Engineer: The target is an SCP-2 family sterol carrier protein from Halomonas: MTPSTLDKLQTRFDAQAASGMDEVFQFHFSDANSHYLVVKDGSLAVEEGEHDAPSVTLKMSTDTLKGVMNGEINGMTAFMTGKLKATGNVMLATKLGSLFPVG

The starting design is an 80-residue minibinder: MSEFKEKEYSLKELKRLLKEFLPKFREAVRLLREELKDLSEEDFIEYTVERGMKYFRKLYGVNYPFSDDDIEKFYRIVRQ

Computed backbone of the complex, before any changes:
């Protein structure tokens, strides 16, 4: 994963939208090392590697993640075309837009 | 986390959730018309209806028994 995408996650994170959450979003990238996001009590931690018990696991390219985060790729279309695959609590994937609003 | 179960929805709740899903599906279809413009009209319709219904089931973790009316709503959205 490139540092610039990860750095932007902290800046864009909406702590209010994350209020009351206790979730782990595991990312498996086709073209970068895995990362996971721990969203807890309005806080965000971004870590490299694999979490032991993620709430949801999302599989995509880093270009797809960038497109979704920049509002250039609609999340539902990414899922429907296979650019984004999700397992676990898939509903959490729909919350990424509110957690990281386009600035 | 296929074994993760947040909630089992009643059929009444699932019908309400489908009603809320369909406008979002309509927007996705509009965007997919551009992305998948090389598909024939018939292939586009069948692909997007199938994938939309699959996505609804994936979101709510259920084997939702789509009625004929439900299925027709998906087709109506994709056809315009």
């Amino acid at each position: 994963m490139t540092p610039s995408t990860l750095d932007k996650l902290q800046t864009r994170f909406d702590a209010q939208a994350a209020s009351g959450m206790d979730e782990v979003f595991q990312f498996h990238f086709s073209d970068a090392n895995s990362h996971y996001l721990v969203v807890k009590d309005g806080s965000l931690a971004v870590e490299e590697g694999e979490h032991d018990a993620p709430s949801v696991t999302l599989k995509m390219s880093t270009d797809t993640l960038k497109g979704v985060m920049n509002g250039e790729i609609n999340g539902m279309t990414a899922f429907m075309t296979g650019k984004l695959k999700a397992t676990g609590n898939v509903m959490l994937a729909t919350k990424l837009g509110s957690l990281f609003p386009v600035g | 986390m296929s074994e993760f179960k947040e909630k089992e929805y009643s059929l009444k709740e699932l019908k309400r959730l489908l009603k809320e899903f369909l406008p979002k599906f309509r927007e996705a279809v509009r965007l997919l018309r551009e992305e998948l413009k090389d598909l024939s009209e018939e292939d586009f319709i069948e692909y997007t209806v199938e994938r939309g219904m699959k996505y609804f089931r994936k979101l709510y973790g259920v084997n939702y028994p789509f009625s004929d009316d439900d299925i027709e709503k998906f087709y109506r959205i994709v056809r315009q």

Where do they meet?

Analyst: The binder's first two helices cover a largely hydrophobic target patch formed by the helical residues Met76, Thr77, Phe79, Met80, Val90, Met91 and Thr94. The target also contributes Asn74 and Lys83 from loops, and Ala86 from a strand. All structures and outcomes here are computational predictions, with no assay behind them.

Engineer: The first candidate changes Glu27 to Lys and Leu31 to Ser in helix 1, plus Gly61 to Ser in a loop. What happens?

Analyst: Of these, only Leu31 has steady contacts, with target Asn74 and Thr77. Predicted binding is much weaker, and no reliable binding arrangement emerges. Losing the leucine's packing is a plausible cause, though this candidate cannot separate the mutations. The starting design remains the parent, the design on which new mutations are made.

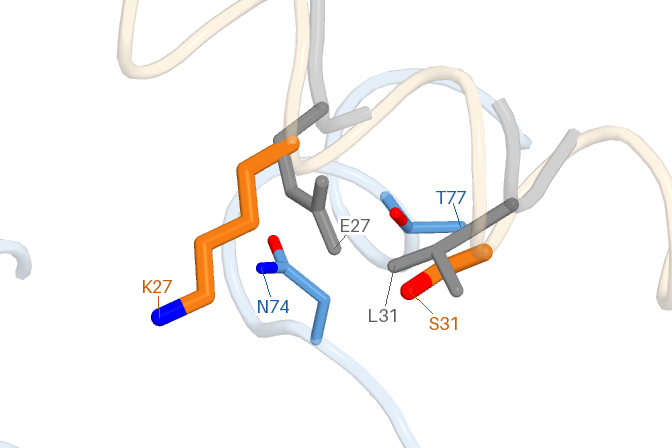
Leu31 to Ser and Glu27 to Lys near target Asn74 and Thr77, with old side chains gray, new ones orange and target residues blue. In every panel, a dashed line is a polar contact in that particular model; the text follows the consensus of the predictions, so the two can differ.

Engineer: What about Glu35 to Lys, in helix 1?

Analyst: Glu35 forms a salt bridge with target Lys83. The predicted effect is strongly negative, leaving the binder's placement uncertain. Reversing the charge probably turns an attraction into a repulsion.

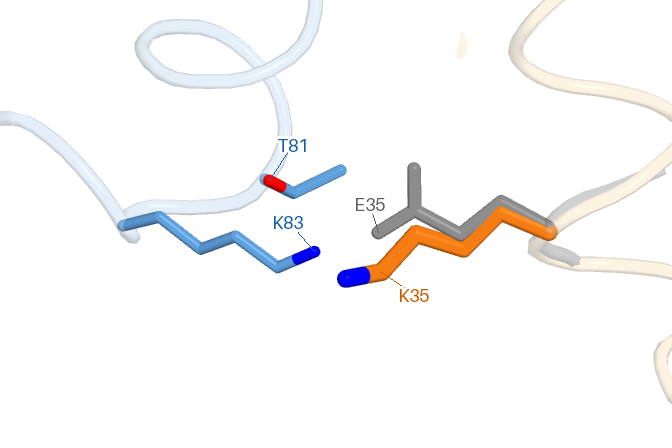
Glu35 to Lys, laid onto the parent's pose, beside target Thr81 and Lys83.

Engineer: And Leu32 to Ala, Glu35 to Met and Arg51 to Ala together?

Analyst: Leu32 in helix 1 rests against target Thr77 and Met80, and Glu35 pairs with Lys83. Arg51 in helix 2 lies against target Met80 and hydrogen-bonds to the backbone of Phe79 and Met80. The combination is expected to reduce affinity sharply, and yields no dependable complex. It removes both packing and polar interactions, and any of those losses could contribute.

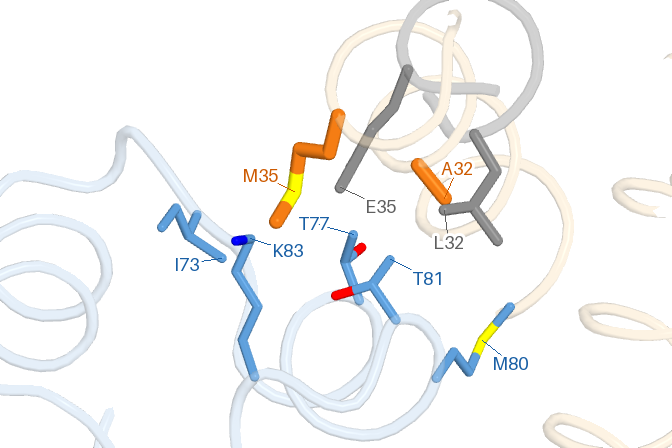
Glu35 to Met and Leu32 to Ala near target Thr77, Met80 and Lys83.

Engineer: How does Thr48 to Ser fare?

Analyst: Thr48, in helix 2, only grazes target Met80. Predicted binding is far weaker, with no well-defined docking. That marginal contact does not explain so large an effect.

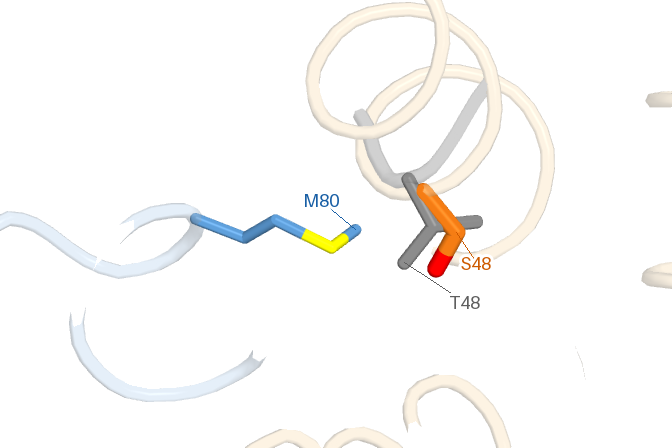
Thr48 to Ser, laid onto the parent's pose, near target Met80.

Engineer: Suppose we combine Glu6 to Thr, Ala28 to Tyr and Tyr55 to Val?

Analyst: Glu6 is a loop residue without a steady target partner. Ala28 in helix 1 sits against target Met76, while Tyr55 in helix 2 covers Met76 and Phe79. The predicted effect is negative and large, and the binder cannot be placed reliably. Tyrosine may crowd the space that alanine fits, and valine may be too short to replace an aromatic ring, but neither is tested alone.

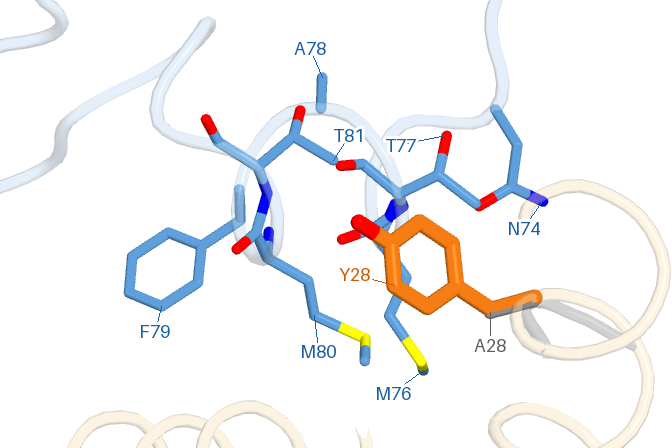
Ala28 to Tyr, laid onto the parent's pose, with target residues including Met76, Thr77 and Met80.

Engineer: What does Leu59 to Tyr do?

Analyst: From helix 2, Leu59 nestles against target Val90, Met91 and Thr94. This mutation is expected to reduce affinity greatly. No trustworthy arrangement appears, perhaps because a long, flat ring with a hydroxyl fits poorly where a branched aliphatic side chain sat.

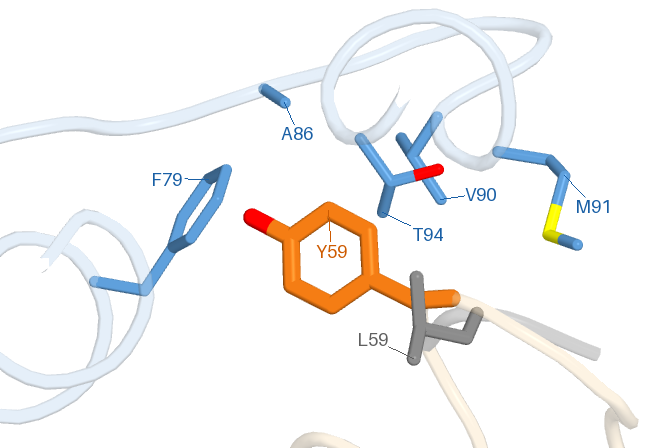
Leu59 to Tyr among target Phe79, Ala86, Val90, Met91 and Thr94.

Engineer: And Met1 to Phe, at the binder's N-terminus?

Analyst: Met1 has no lasting contact with the target. Predicted binding is essentially unchanged. The phenylalanine brushes target Gly88, apparently too lightly to matter, and is not kept.

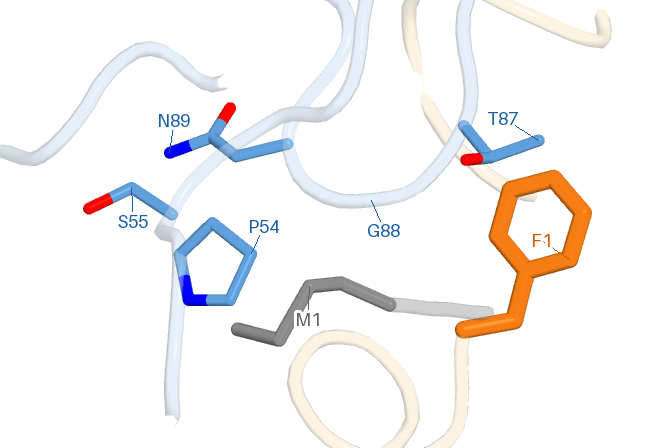
Met1 to Phe near target Pro54, Ser55, Thr87, Gly88 and Asn89.

Engineer: What follows from Phe21 to Gly?

Analyst: Phe21, in helix 1, leans on target Met76. Predicted binding is much weaker, and the complex is left unresolved. Glycine removes the hydrophobic ring and also tends to loosen helices, so both packing and fold may suffer.

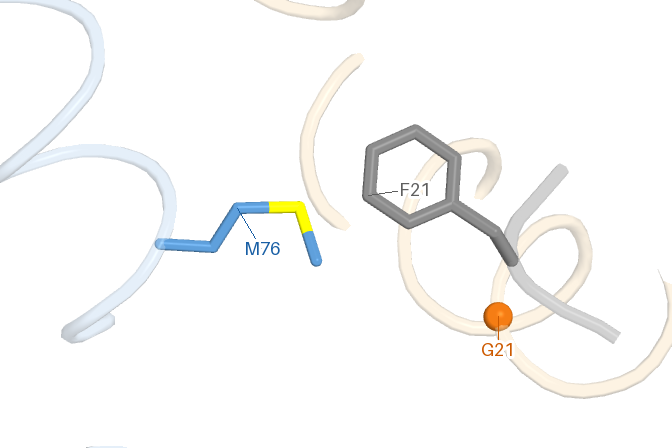
Phe21 to Gly beside target Met76.

Engineer: How about Glu3 to Asp, Asp68 to Lys and Asp70 to Glu?

Analyst: Glu3 lies in the opening loop and both aspartates in helix 3, none in steady contact with the target. The predicted effect is positive, and this candidate becomes the parent. The new residues make no steady target contacts either, so the contacts do not explain the gain. Altered charge balance or helix stability might contribute, but no single mutation can take the credit.

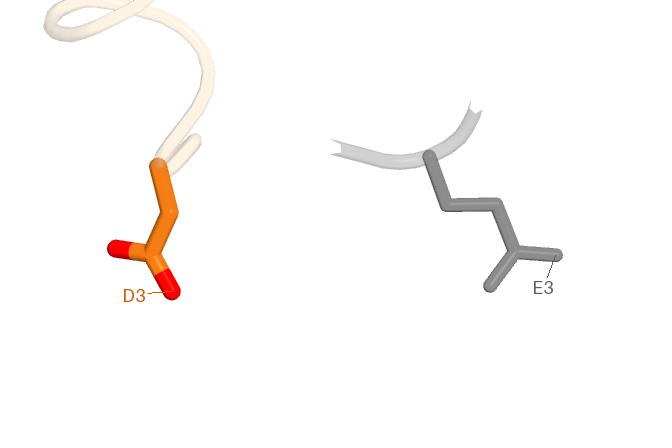
Glu3 to Asp, with the old binder laid onto the new pose and no target residue close enough to draw.

Engineer: On that parent, what does Lys24 to Pro do?

Analyst: Lys24, in helix 1, just skims target Met76. Predicted binding is weaker, so the parent stays. The binder shifts, with Pro24 meeting target Asn74 and Met76 and making a backbone hydrogen bond to Thr77. Binder Phe21 and Ala28 trade Met76 for Met80, binder Glu27 reaches Thr77, and binder Leu31 loses Asn74. Proline probably distorts the helix, and the new contacts seem not to repay those lost.

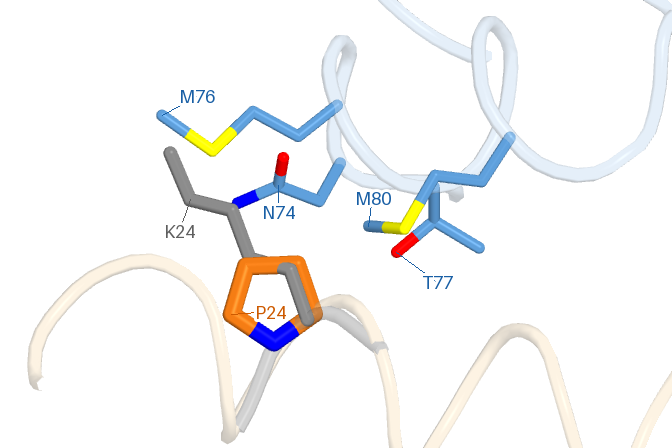
Lys24 to Pro, with the old binder laid onto the new pose, near target Asn74, Met76, Thr77 and Met80.

Engineer: And Lys24 to Arg with Phe25 to Leu and Tyr60 to Gly?

Analyst: Beside Lys24 and its light contact, Phe25 presses on target Met76 and Met80 in this parent. Tyr60, in helix 2, lies against target Met91. The set is expected to reduce affinity substantially, and gives no credible docking. Losing two aromatic rings from methionine contacts is a likely cause, although each mutation's share is unknown.

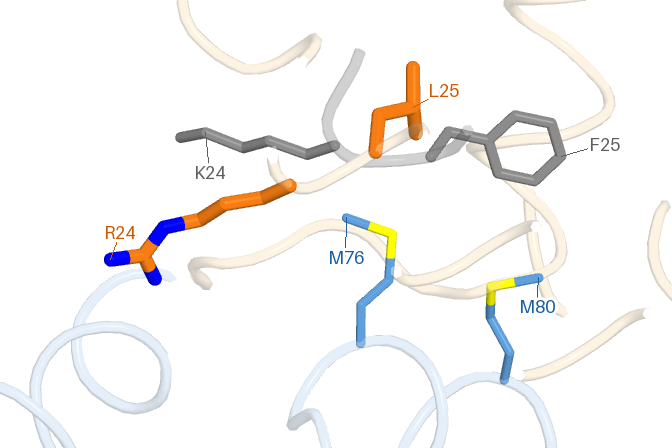
Lys24 to Arg and Phe25 to Leu, laid onto the parent's pose, near target Met76 and Met80.

Engineer: What about Tyr47 to Phe, in helix 2?

Analyst: Tyr47 hydrogen-bonds to the backbone of target Met80. Predicted binding is stronger, and the mutation joins the parent. Phe47 lacks the hydroxyl and makes only glancing contact with Met80. Possibly the hydrogen bond did not repay the cost of stripping water from that hydroxyl, but the contacts alone do not account for the gain.

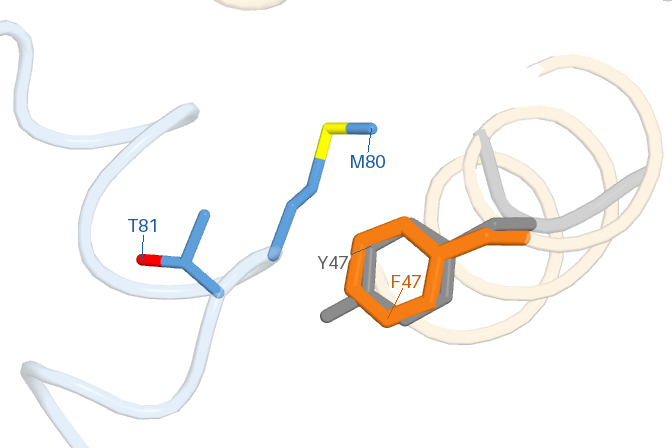
Tyr47 to Phe beside target Met80 and Thr81.

Engineer: What comes of Ser2 to Glu, Thr48 to Ser and Phe66 to Pro?

Analyst: Ser2 and Phe66 sit in loops with no steady target partners, and Thr48 still grazes target Met80. The predicted effect is negative. Ser48 keeps that light touch, and neither loop position gains a contact. Serine at 48 is suspect given its earlier result, though proline at 66 could also disturb the binder's fold.

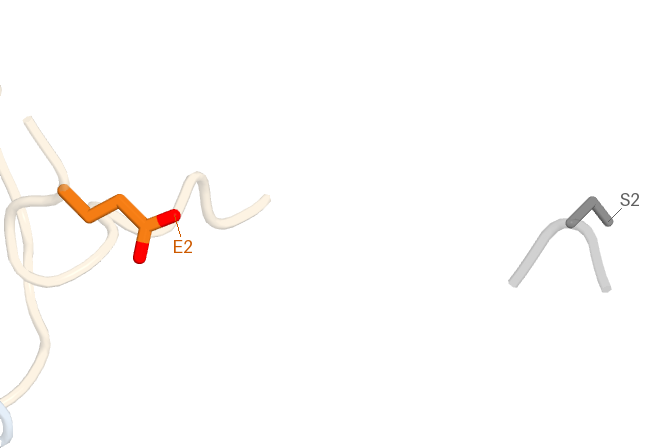
Ser2 to Glu, with the old binder laid onto the new pose and no target residue near enough to show.

Engineer: And Ser2 to Glu by itself?

Analyst: Ser2 again starts with no stable target contact. The predicted effect is neutral, and the parent stands. Glu2 gains no steady partner, which suggests that the previous loss comes from position 48, position 66 or both.

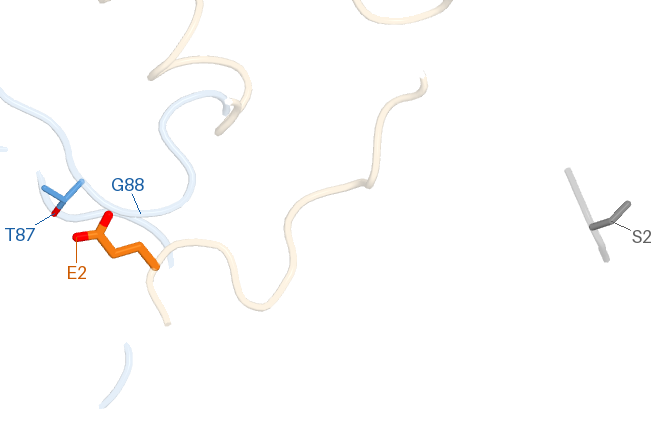
Ser2 to Glu, with the old binder laid onto the new pose, near target Thr87 and Gly88.

Engineer: What does Leu31 to Ser do alone?

Analyst: Leu31 lies across target Asn74 and Thr77. Predicted binding is far weaker. Ser31 scarcely reaches Thr77, and a new backbone hydrogen bond from binder Ala28 to that residue does not compensate. Leucine's bulk seems to matter even against polar partners, and its loss could be enough to explain the first candidate.

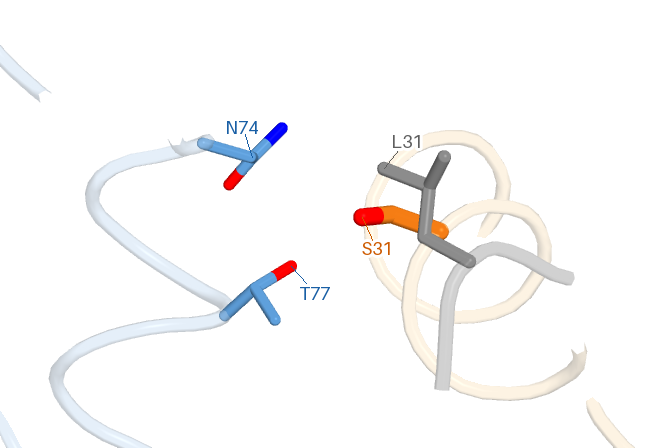
Leu31 to Ser beside target Asn74 and Thr77.

Engineer: How do Lys24 to Pro, Thr48 to Ser and Pro65 to Glu behave together?

Analyst: Lys24 and Thr48 lightly touch target Met76 and Met80 respectively, while Pro65, in a loop, has no steady contact. The predicted effect is strongly negative. Pro24 settles against Met76, Ser48 still brushes Met80, and Glu65 finds no partner. Elsewhere, binder Leu31 loses target Thr77 and binder Leu32 loses target Met80. Distortion of helix 1 is plausible, but the mutations at 24 and 48 are each unfavorable alone, so the blame may be shared.

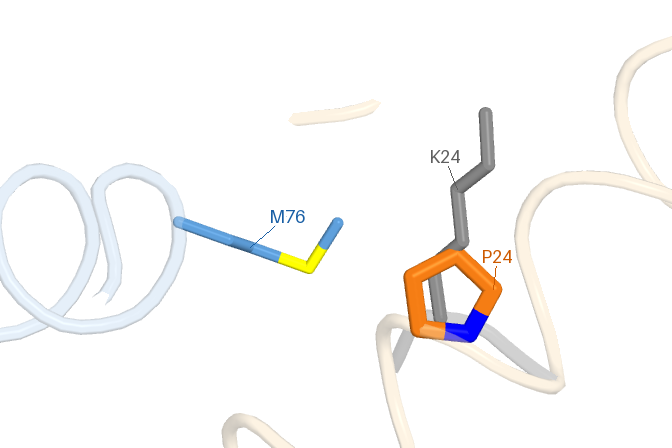
Lys24 to Pro beside target Met76.

Engineer: And Ile45 to Val?

Analyst: Ile45 is in helix 2, with no persistent target contact. Predicted affinity stays about level. Valine makes none either, and the binder appears to tolerate the smaller side chain. The mutation is not carried forward.

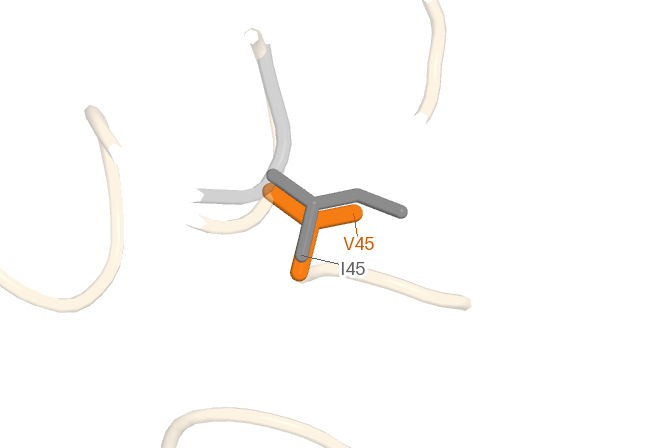
Ile45 to Val, with no target residue close enough to draw.

Engineer: Which design is best overall?

Analyst: The one carrying Glu3 to Asp, Tyr47 to Phe, Asp68 to Lys and Asp70 to Glu. Together these are expected to enhance affinity greatly over the start, and the interface is modelled with confidence. Its sequence is: MSDFKEKEYSLKELKRLLKEFLPKFREAVRLLREELKDLSEEDFIEFTVERGMKYFRKLYGVNYPFSKDEIEKFYRIVRQ

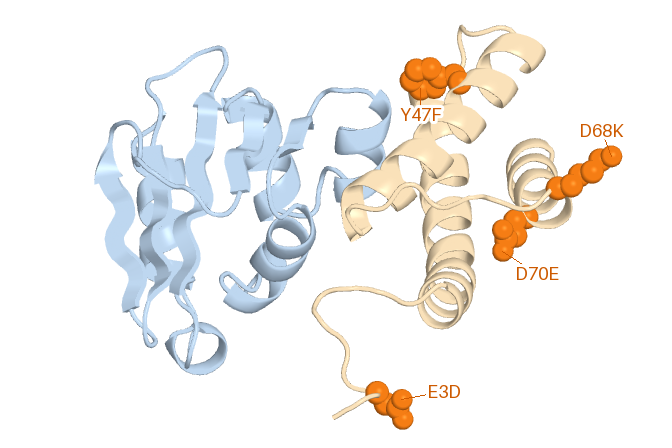
The whole final complex, with the target pale blue, the binder pale orange and side chains that differ from the start as orange spheres.

Engineer: So what does this target want from a binder?

Analyst: The predictions favor a closely fitted hydrophobic face over the target's methionines. On binder helix 1, aromatic Phe21 and small Ala28 meet target Met76, Phe25 and Leu32 meet Met80, and Leu31 covers Asn74 and Thr77. Acidic Glu35 pairs with target Lys83.

On binder helix 2, Tyr55 covers target Met76 and Phe79, aliphatic Leu59 fits Val90 and Met91, and Tyr60 rests on Met91. The binder's long Arg51 and Lys58 combine packing with hydrogen bonds to the target backbone, at Met80 and Ala86 respectively.

Single mutations support keeping binder Phe21, Leu31, Glu35, Thr48 and Leu59, and choosing phenylalanine over tyrosine at 47. The case for the others rests on grouped mutations or modelled contacts alone. The predictions disfavor stripping down the hydrophobic anchors, a positive charge at 35, tyrosine at 59, proline at 24 and serine at 48. They also favor attention to positions outside the interface, where changes can strengthen predicted binding without touching the target.